# A helical minibinder against a halobacterial DUF7344 protein

A single arginine stands among the hydrophobic and acidic side chains of a mostly helical site on the target, a DUF7344 domain-containing protein from Halobacteria. The binder is a 76-residue miniprotein. All structures and outcomes here come from computation, and none is an experimental measurement.

Target sequence: MPDDRSLDVDTCCGLLSSWRRRYLLTQLRDRDRVTIDRLARRIAALEQDTTRDAVSEDARDSVVVSLVHNHLPRLADHGVVEYDPRNGDIVPDTAFEELERYLERLEDEAERDLTPKSSCS

Starting binder: SEKIKKEIEKALSLIPEFLKEPKSAKEIKKKIKKAKKSSIKRVKKIASPNSASLVVKLMRVIFSIALDIALKKLLQ

This is the structural model for those sequences.
């Protein structure tokens, strides 16, 4: 069945290798939907260390191109998100929760390793 | 395997020292990238060819996430 969306570990690592894709997942974790314009402005603002109001149209457009031609197709091909180009909506699809749980595990692992381990003494 | 897990933990445990005295986002990126390269090189020597490919992918993702967290803490 084409709707069997169980992701193997190799696929999860590939999908999670981009910070922009990880950021998209965190935005959907909190909001259940985002528009491509809002997501692109937030990404551009973070990359330029500025506010969303100060993001140039060129910076936003560059991120939109990357999302439309690279990131959203990769996520959609594995059933993680749906993107509607008519209204710009991005929503979770059937494999979203599986990938999100994987991301949470990796975030916990990375955060644990960034904190100095307490010595047992 | 257990030996590979220990090498990953050893490599990642060096990252907290970078966070104690962060000077700039560029400096943090450079140090984490260097630690990532060194750690992947060591793991490739220990792991079998099939295990190495997946472990390297996991390490790249974990280091990328660690960089995100470190930069977020710097810019707070």
């Amino acid at each position: 069945m084409p709707d069997d969306r169980s992701l193997d570990v190799d696929t999860c690592c590939g999908l999670l290798s981009s910070w922009r894709r990880r950021y998209l997942l965190t935005q959907l974790r909190d909001r259940d939907r985002v528009t491509i314009d809002r997501l692109a402005r937030r990404i551009a603002a973070l990359e330029q260390d500025t506010t969303r109001d100060a993001v140039s149209e060129d910076a936003r457009d560059s991120v939109v191109v990357s999302l439309v031609h690279n990131h959203l197709p990769r996520l959609a091909d594995h059933g993680v998100v749906e993107y509607d180009p008519r209204n710009g909506d991005i929503v979770p699809d059937t494999a979203f929760e599986e990938l999100e749980r994987y991301l949470e595990r990796l975030e916990d692992e990375a955060e644990r390793d960034l904190t100095p381990k307490s010595s047992c003494s | 395997s257990e030996k590979i897990k220990k090498e990953i933990e050893k490599a990642l445990s060096l990252i907290p020292e970078f966070l104690k005295e962060p000077k700039s986002a560029k400096e943090i990126k450079k140090k984490i990238k260097k630690a990532k390269k060194s750690s992947i090189k060591r793991v490739k020597k220990i792991a079998s060819p099939n295990s190495a490919s997946l472990v390297v992918k996991l390490m790249r993702v974990i280091f990328s996430i660690a960089l995100d967290i470190a930069l977020k803490k710097l810019l707070q």

In the starting model, binder helix 3 runs from target V9 and D10, past C13 and that arginine, R22, to the stretch from L106 to L114. Binder helix 1 meets target D113, L114 and P116. Each mutant is built on, and compared with, the best design so far, called the incumbent.

## D68W

Binder D68, in helix 3, forms a salt bridge with target R22. The D68W mutant is predicted to perform far worse than the incumbent. No reliable binding mode emerges. Tryptophan removes the charge pair and adds considerable bulk, and either could matter in this background.

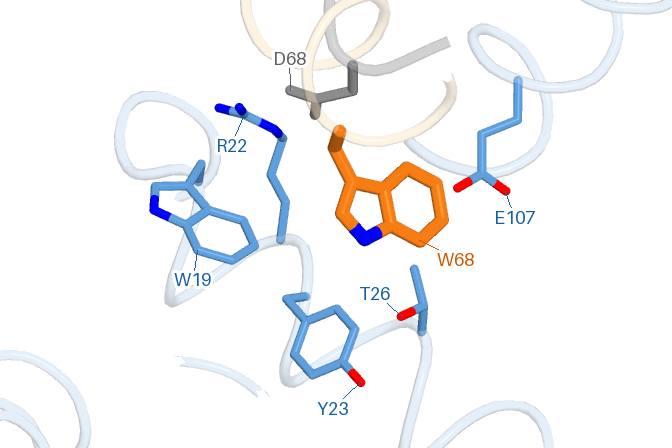
D68W near target W19, R22 and Y23, with the old side chain gray, the new one orange and target residues blue. Dashes in these pictures mark polar contacts in a single prediction; some don't hold up in repeat predictions, and the text doesn't count them.

## D68G

Glycine replaces the same partner of target R22. Following D68G, the modelled complex is much less stable. Its geometry is again uncertain. Glycine gives up the salt bridge, offers no packing in return and tends to loosen helices.

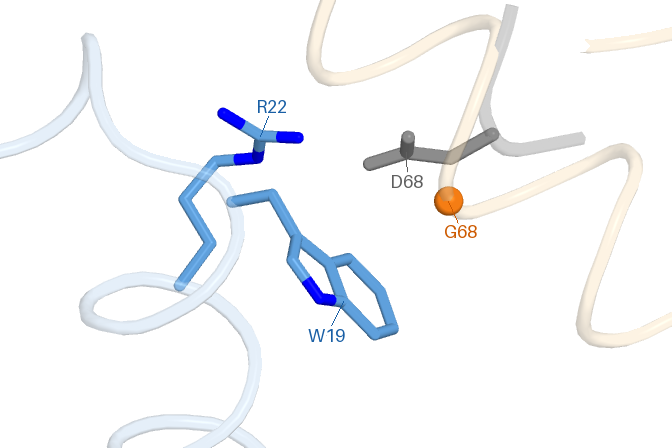
D68G beside target W19 and R22.

## K10E/L12F/L58F

In binder helix 1, K10 has no lasting target contact and L12 lies against target D113. In helix 3, L58 rests on target C13. This mutant's predicted affinity sinks below the incumbent's. With no dependable pose, the charge reversal and the two aromatic rings cannot be judged separately.

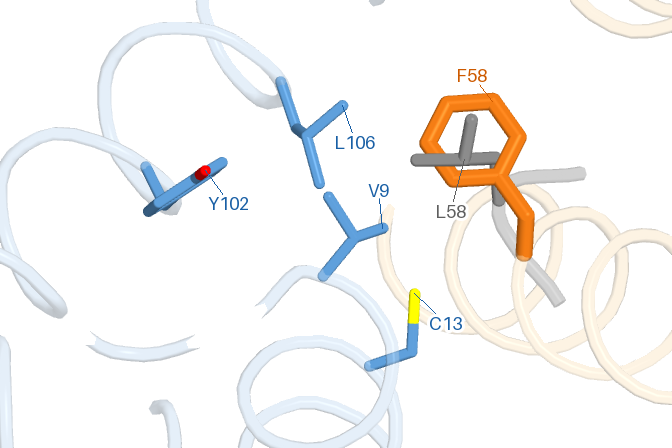
L58F, from the triple mutant, near target C13, Y102 and L106.

## L58F

Here only the leucine over target C13 changes. The binder bearing L58F is expected to engage the target less tightly than the incumbent does. It has no well-defined pose. This mutation is enough for a loss by itself, perhaps because a rigid ring with no polar group fits poorly here.

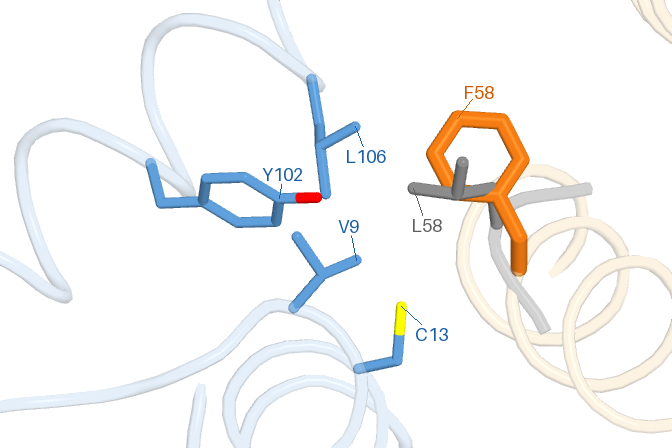
L58F alone, with target V9, C13, Y102 and L106.

## L58Q

The same leucine on target C13 becomes glutamine. The L58Q mutant is computed to perform on par with the incumbent. Q58 keeps the C13 contact and hydrogen-bonds to target Y102, while binder E9 comes up against the like-charged target D113. The hydrogen bond may offset the lost hydrophobic surface. The mutation is not retained.

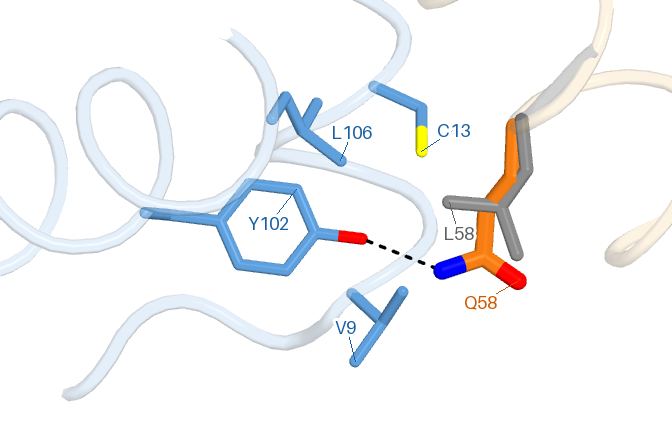
L58Q near target C13 and Y102.

## I15T/K57R/D68F

Binder I15 touches target L114, K57 pairs with target D10 and leans on C13, and D68 pairs with target R22. Following these mutations, the complex is predicted to be far less stable. The binder cannot be placed with confidence. Arginine preserves the charge, but threonine is less hydrophobic and phenylalanine cannot form a salt bridge; their individual effects are unknown.

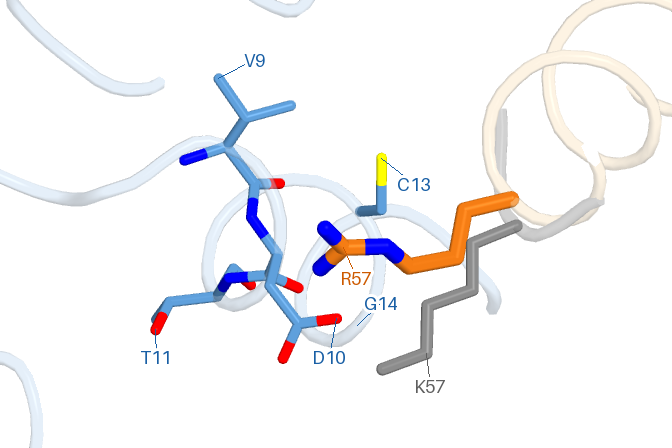
K57R near target D10 and C13, with the mutant superposed on the earlier design's pose.

## I65V

Binder I65 sits centrally in helix 3, against target R22, L106, E107 and A110. The I65V mutant's computed affinity falls below the incumbent's. Its pose is unresolved. Valine is just one methyl group smaller, which suggests that this position needs the full reach of isoleucine.

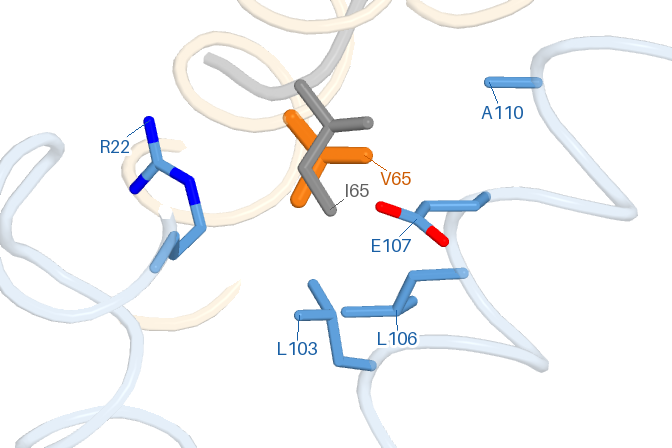
I65V among target R22, L106, E107 and A110.

## L58Q/I65P/I69H

Binder L58 covers target C13, I65 lies between target R22 and A110, and I69 meets target A110, E111 and L114. The binder bearing all three mutations is modelled to engage the target far less tightly than the incumbent does. No trustworthy pose results. Since L58Q alone is neutral, suspicion falls on the other two: proline disrupts helices, and histidine makes a hydrophobic contact more polar.

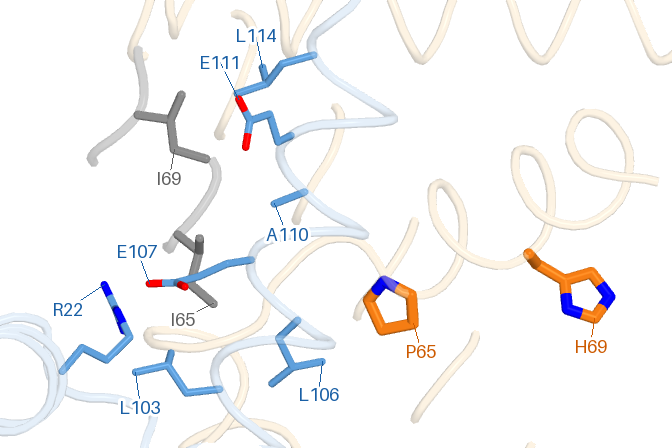
I65P and I69H near target R22, A110, E111 and L114, with the mutant overlaid on the earlier design's pose.

## S64T/A66D/D68F

Binder S64 hydrogen-bonds to target R22, including through backbone, while D68 pairs with that arginine and A66 touches target L114. This mutant is predicted to perform far worse than the incumbent. Its placement is uncertain. Altering both polar partners of R22 and setting a charge beside a leucine are plausible, inseparable causes.

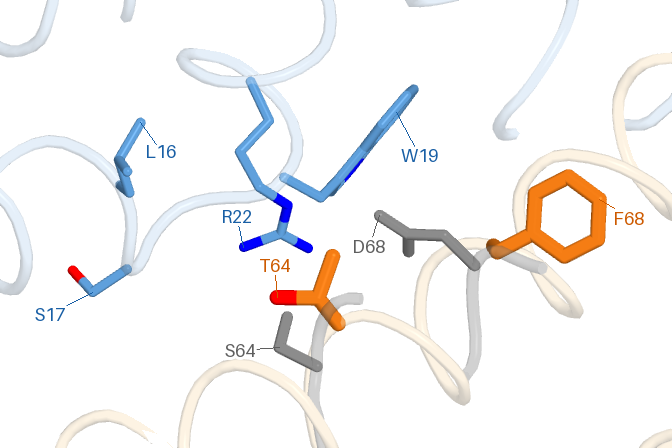
D68F and S64T near target W19 and R22, with the mutant superposed on the earlier design's pose.

## I15V/V61A/L75M

Binder I15 contacts target L114, V61 nestles against target C13, L16 and S17, and L75 makes no consistent contact. Following these mutations, the computed complex is much less stable. No convincing arrangement appears. Shortening two hydrophobic contact residues at once may leave gaps, although neither is tested alone.

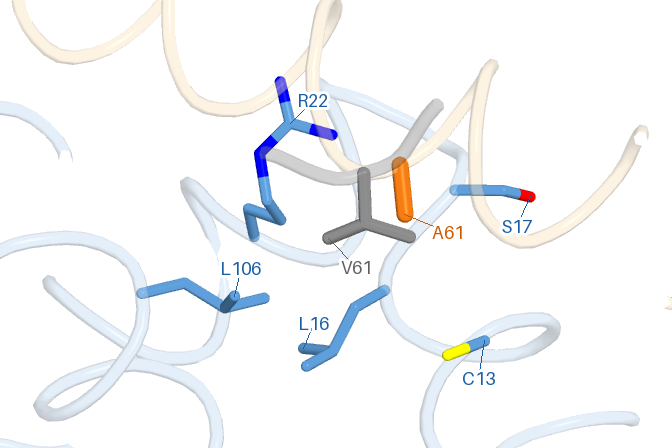
V61A facing target C13, L16 and S17.

## P16T

Binder P16, in helix 1, lies against target D113 and P116. The P16T mutant's predicted affinity stays level with the incumbent's. T16 hydrogen-bonds to the backbone of target D113 and L114 and contacts L114 and P116, while binder K73 bonds to target T115. These bonds may only repay the cost of displacing water. The starting design remains the incumbent.

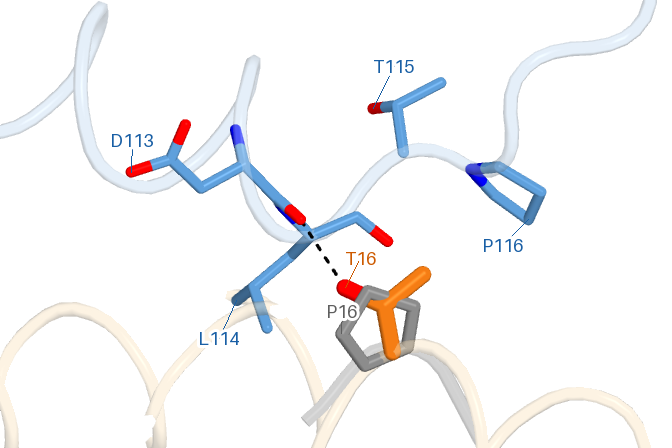
P16T beside target D113, L114 and P116.

## K57M/S64V/A66Q

Binder K57 pairs with target D10 and touches C13, S64 bonds to target R22, and A66 adjoins target L114. The binder bearing these mutations is expected to engage the target far less tightly than the incumbent does. The model settles on no clear pose. The loss of a charge and a hydroxyl, together with a larger polar residue near L114, could account for this.

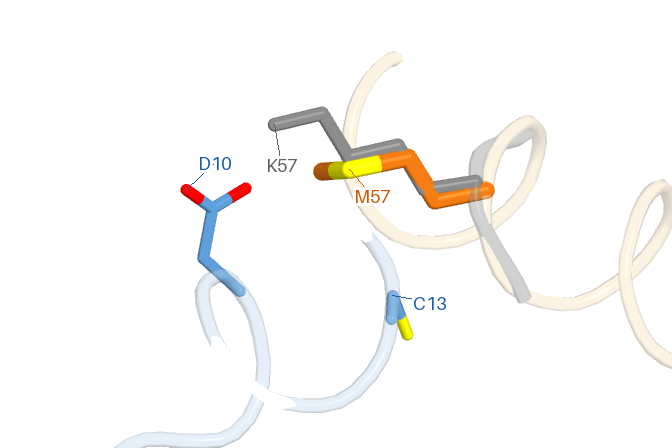
K57M near target D10 and C13, with the mutant overlaid on the earlier design's pose.

## L58Y

Tyrosine replaces the binder leucine on target C13. The L58Y mutant is predicted to perform about as well as the incumbent. Y58 contacts target C13 and L106 and hydrogen-bonds to target E109. Because it differs from phenylalanine only by a hydroxyl, that bond may be what makes a ring tolerable. Leucine is kept.

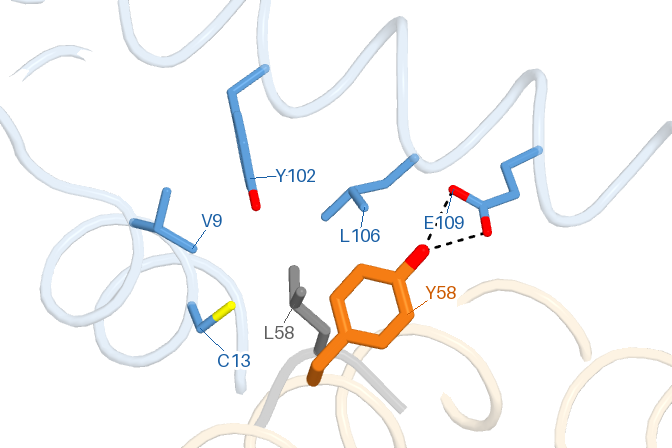
L58Y with target C13, L106 and E109.

## E2K/P16A/D68W

Binder E2 has no persistent target contact, P16 touches target D113 and P116, and D68 forms the salt bridge with target R22. Following these mutations, the complex is predicted to be far more stable, and this mutant becomes the incumbent.

K2 still makes no regular contact. A16 rests on target L114 and P116, and W68 lies against target Y23 and L46. Binder L12 also reaches target L114, while binder E9 approaches the like-charged target D113.

Removing proline may let helix 1 seat better, allowing the tryptophan's hydrophobic packing to replace the salt bridge. Yet D68W alone fares far worse, and neither other mutation is isolated. The credit belongs to the combination, and the contacts do not fully explain it.

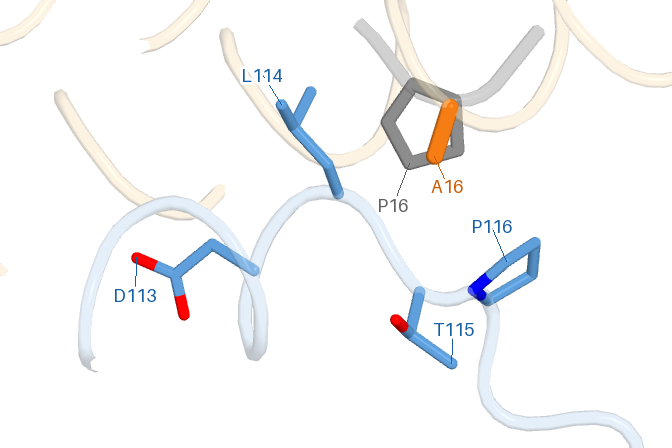
P16A, from the triple mutant, beside target D113, L114 and P116.

## L71K

Binder L71, in helix 3, has no sustained contact with the target. The L71K mutant's predicted affinity drops below the new incumbent's. K71 makes no such contact either, so the interface offers no explanation. An effect on the binder's own fold or charge is possible.

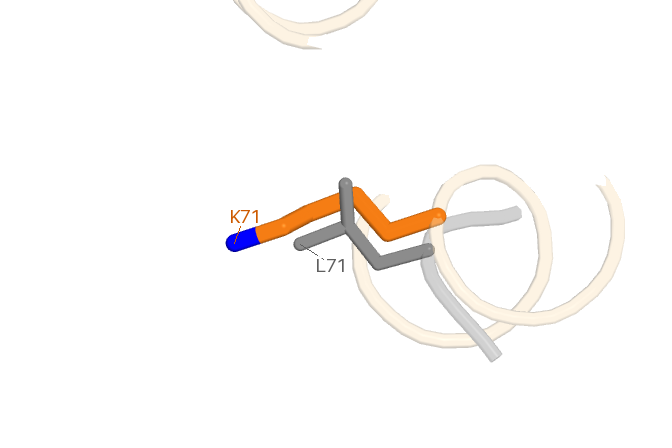
L71K, with no target residue near enough to draw.

## K73R

Binder K73, late in helix 3, only grazes target L114 and T115. The binder bearing K73R is predicted to engage the target more tightly than the incumbent does, and replaces it. R73 forms a salt bridge with target E111, hydrogen-bonds to the backbone of E111 and L114, and lies against L114. Binder A66 also regains contact with L114. Arginine's broad guanidinium group probably bridges acceptors that lysine cannot reach together.

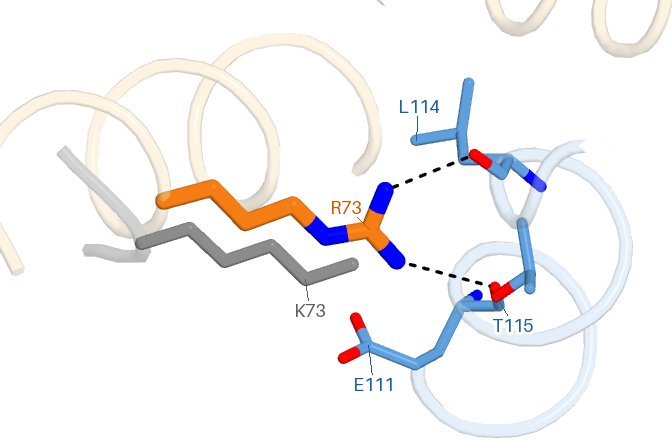
K73R near target E111, L114 and T115.

## The final design

The best design overall carries E2K/P16A/D68W/K73R and is predicted to bind far better than the start, with a confidently modelled interface. In this model, binder W68 rests on target W19 rather than Y23 and L46, so its exact seat is uncertain.

Final binder: SKKIKKEIEKALSLIAEFLKEPKSAKEIKKKIKKAKKSSIKRVKKIASPNSASLVVKLMRVIFSIALWIALKRLLQ

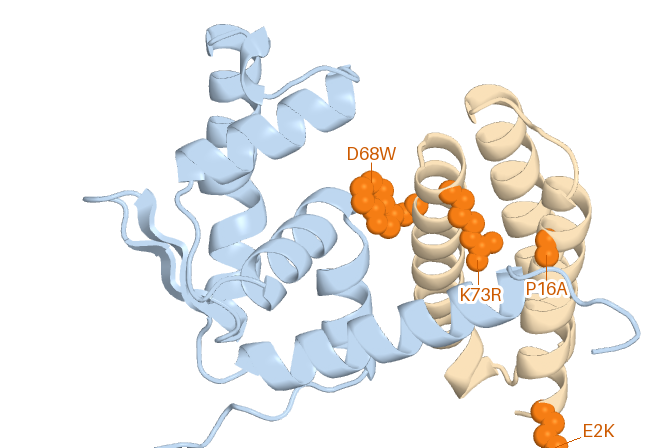
The final complex, with the target pale blue, the binder pale orange and side chains that differ from the start as orange spheres.

## What this target wants from a binder

The predictions favor a hydrophobic face on binder helix 3, with V61 over target C13 and L16, a full-sized I65 against target L106, and I69 by target A110. Binder L12, I15, A16 and A66 gather around target L114. Position 58 accepts leucine, or a glutamine or tyrosine that finds a hydrogen bond.

The favored polar contacts pair binder K57 with target D10, S64 with target R22, and R73 with target E111; of these, only R73 is tested alone. Tryptophan at binder position 68 is favored only in the company of E2K/P16A.

The models argue against phenylalanine at binder position 58, valine at 65, glycine at 68 and lysine at 71. Less specifically, they discourage combinations that shrink hydrophobic contacts, strip polar partners or put proline in helix 3.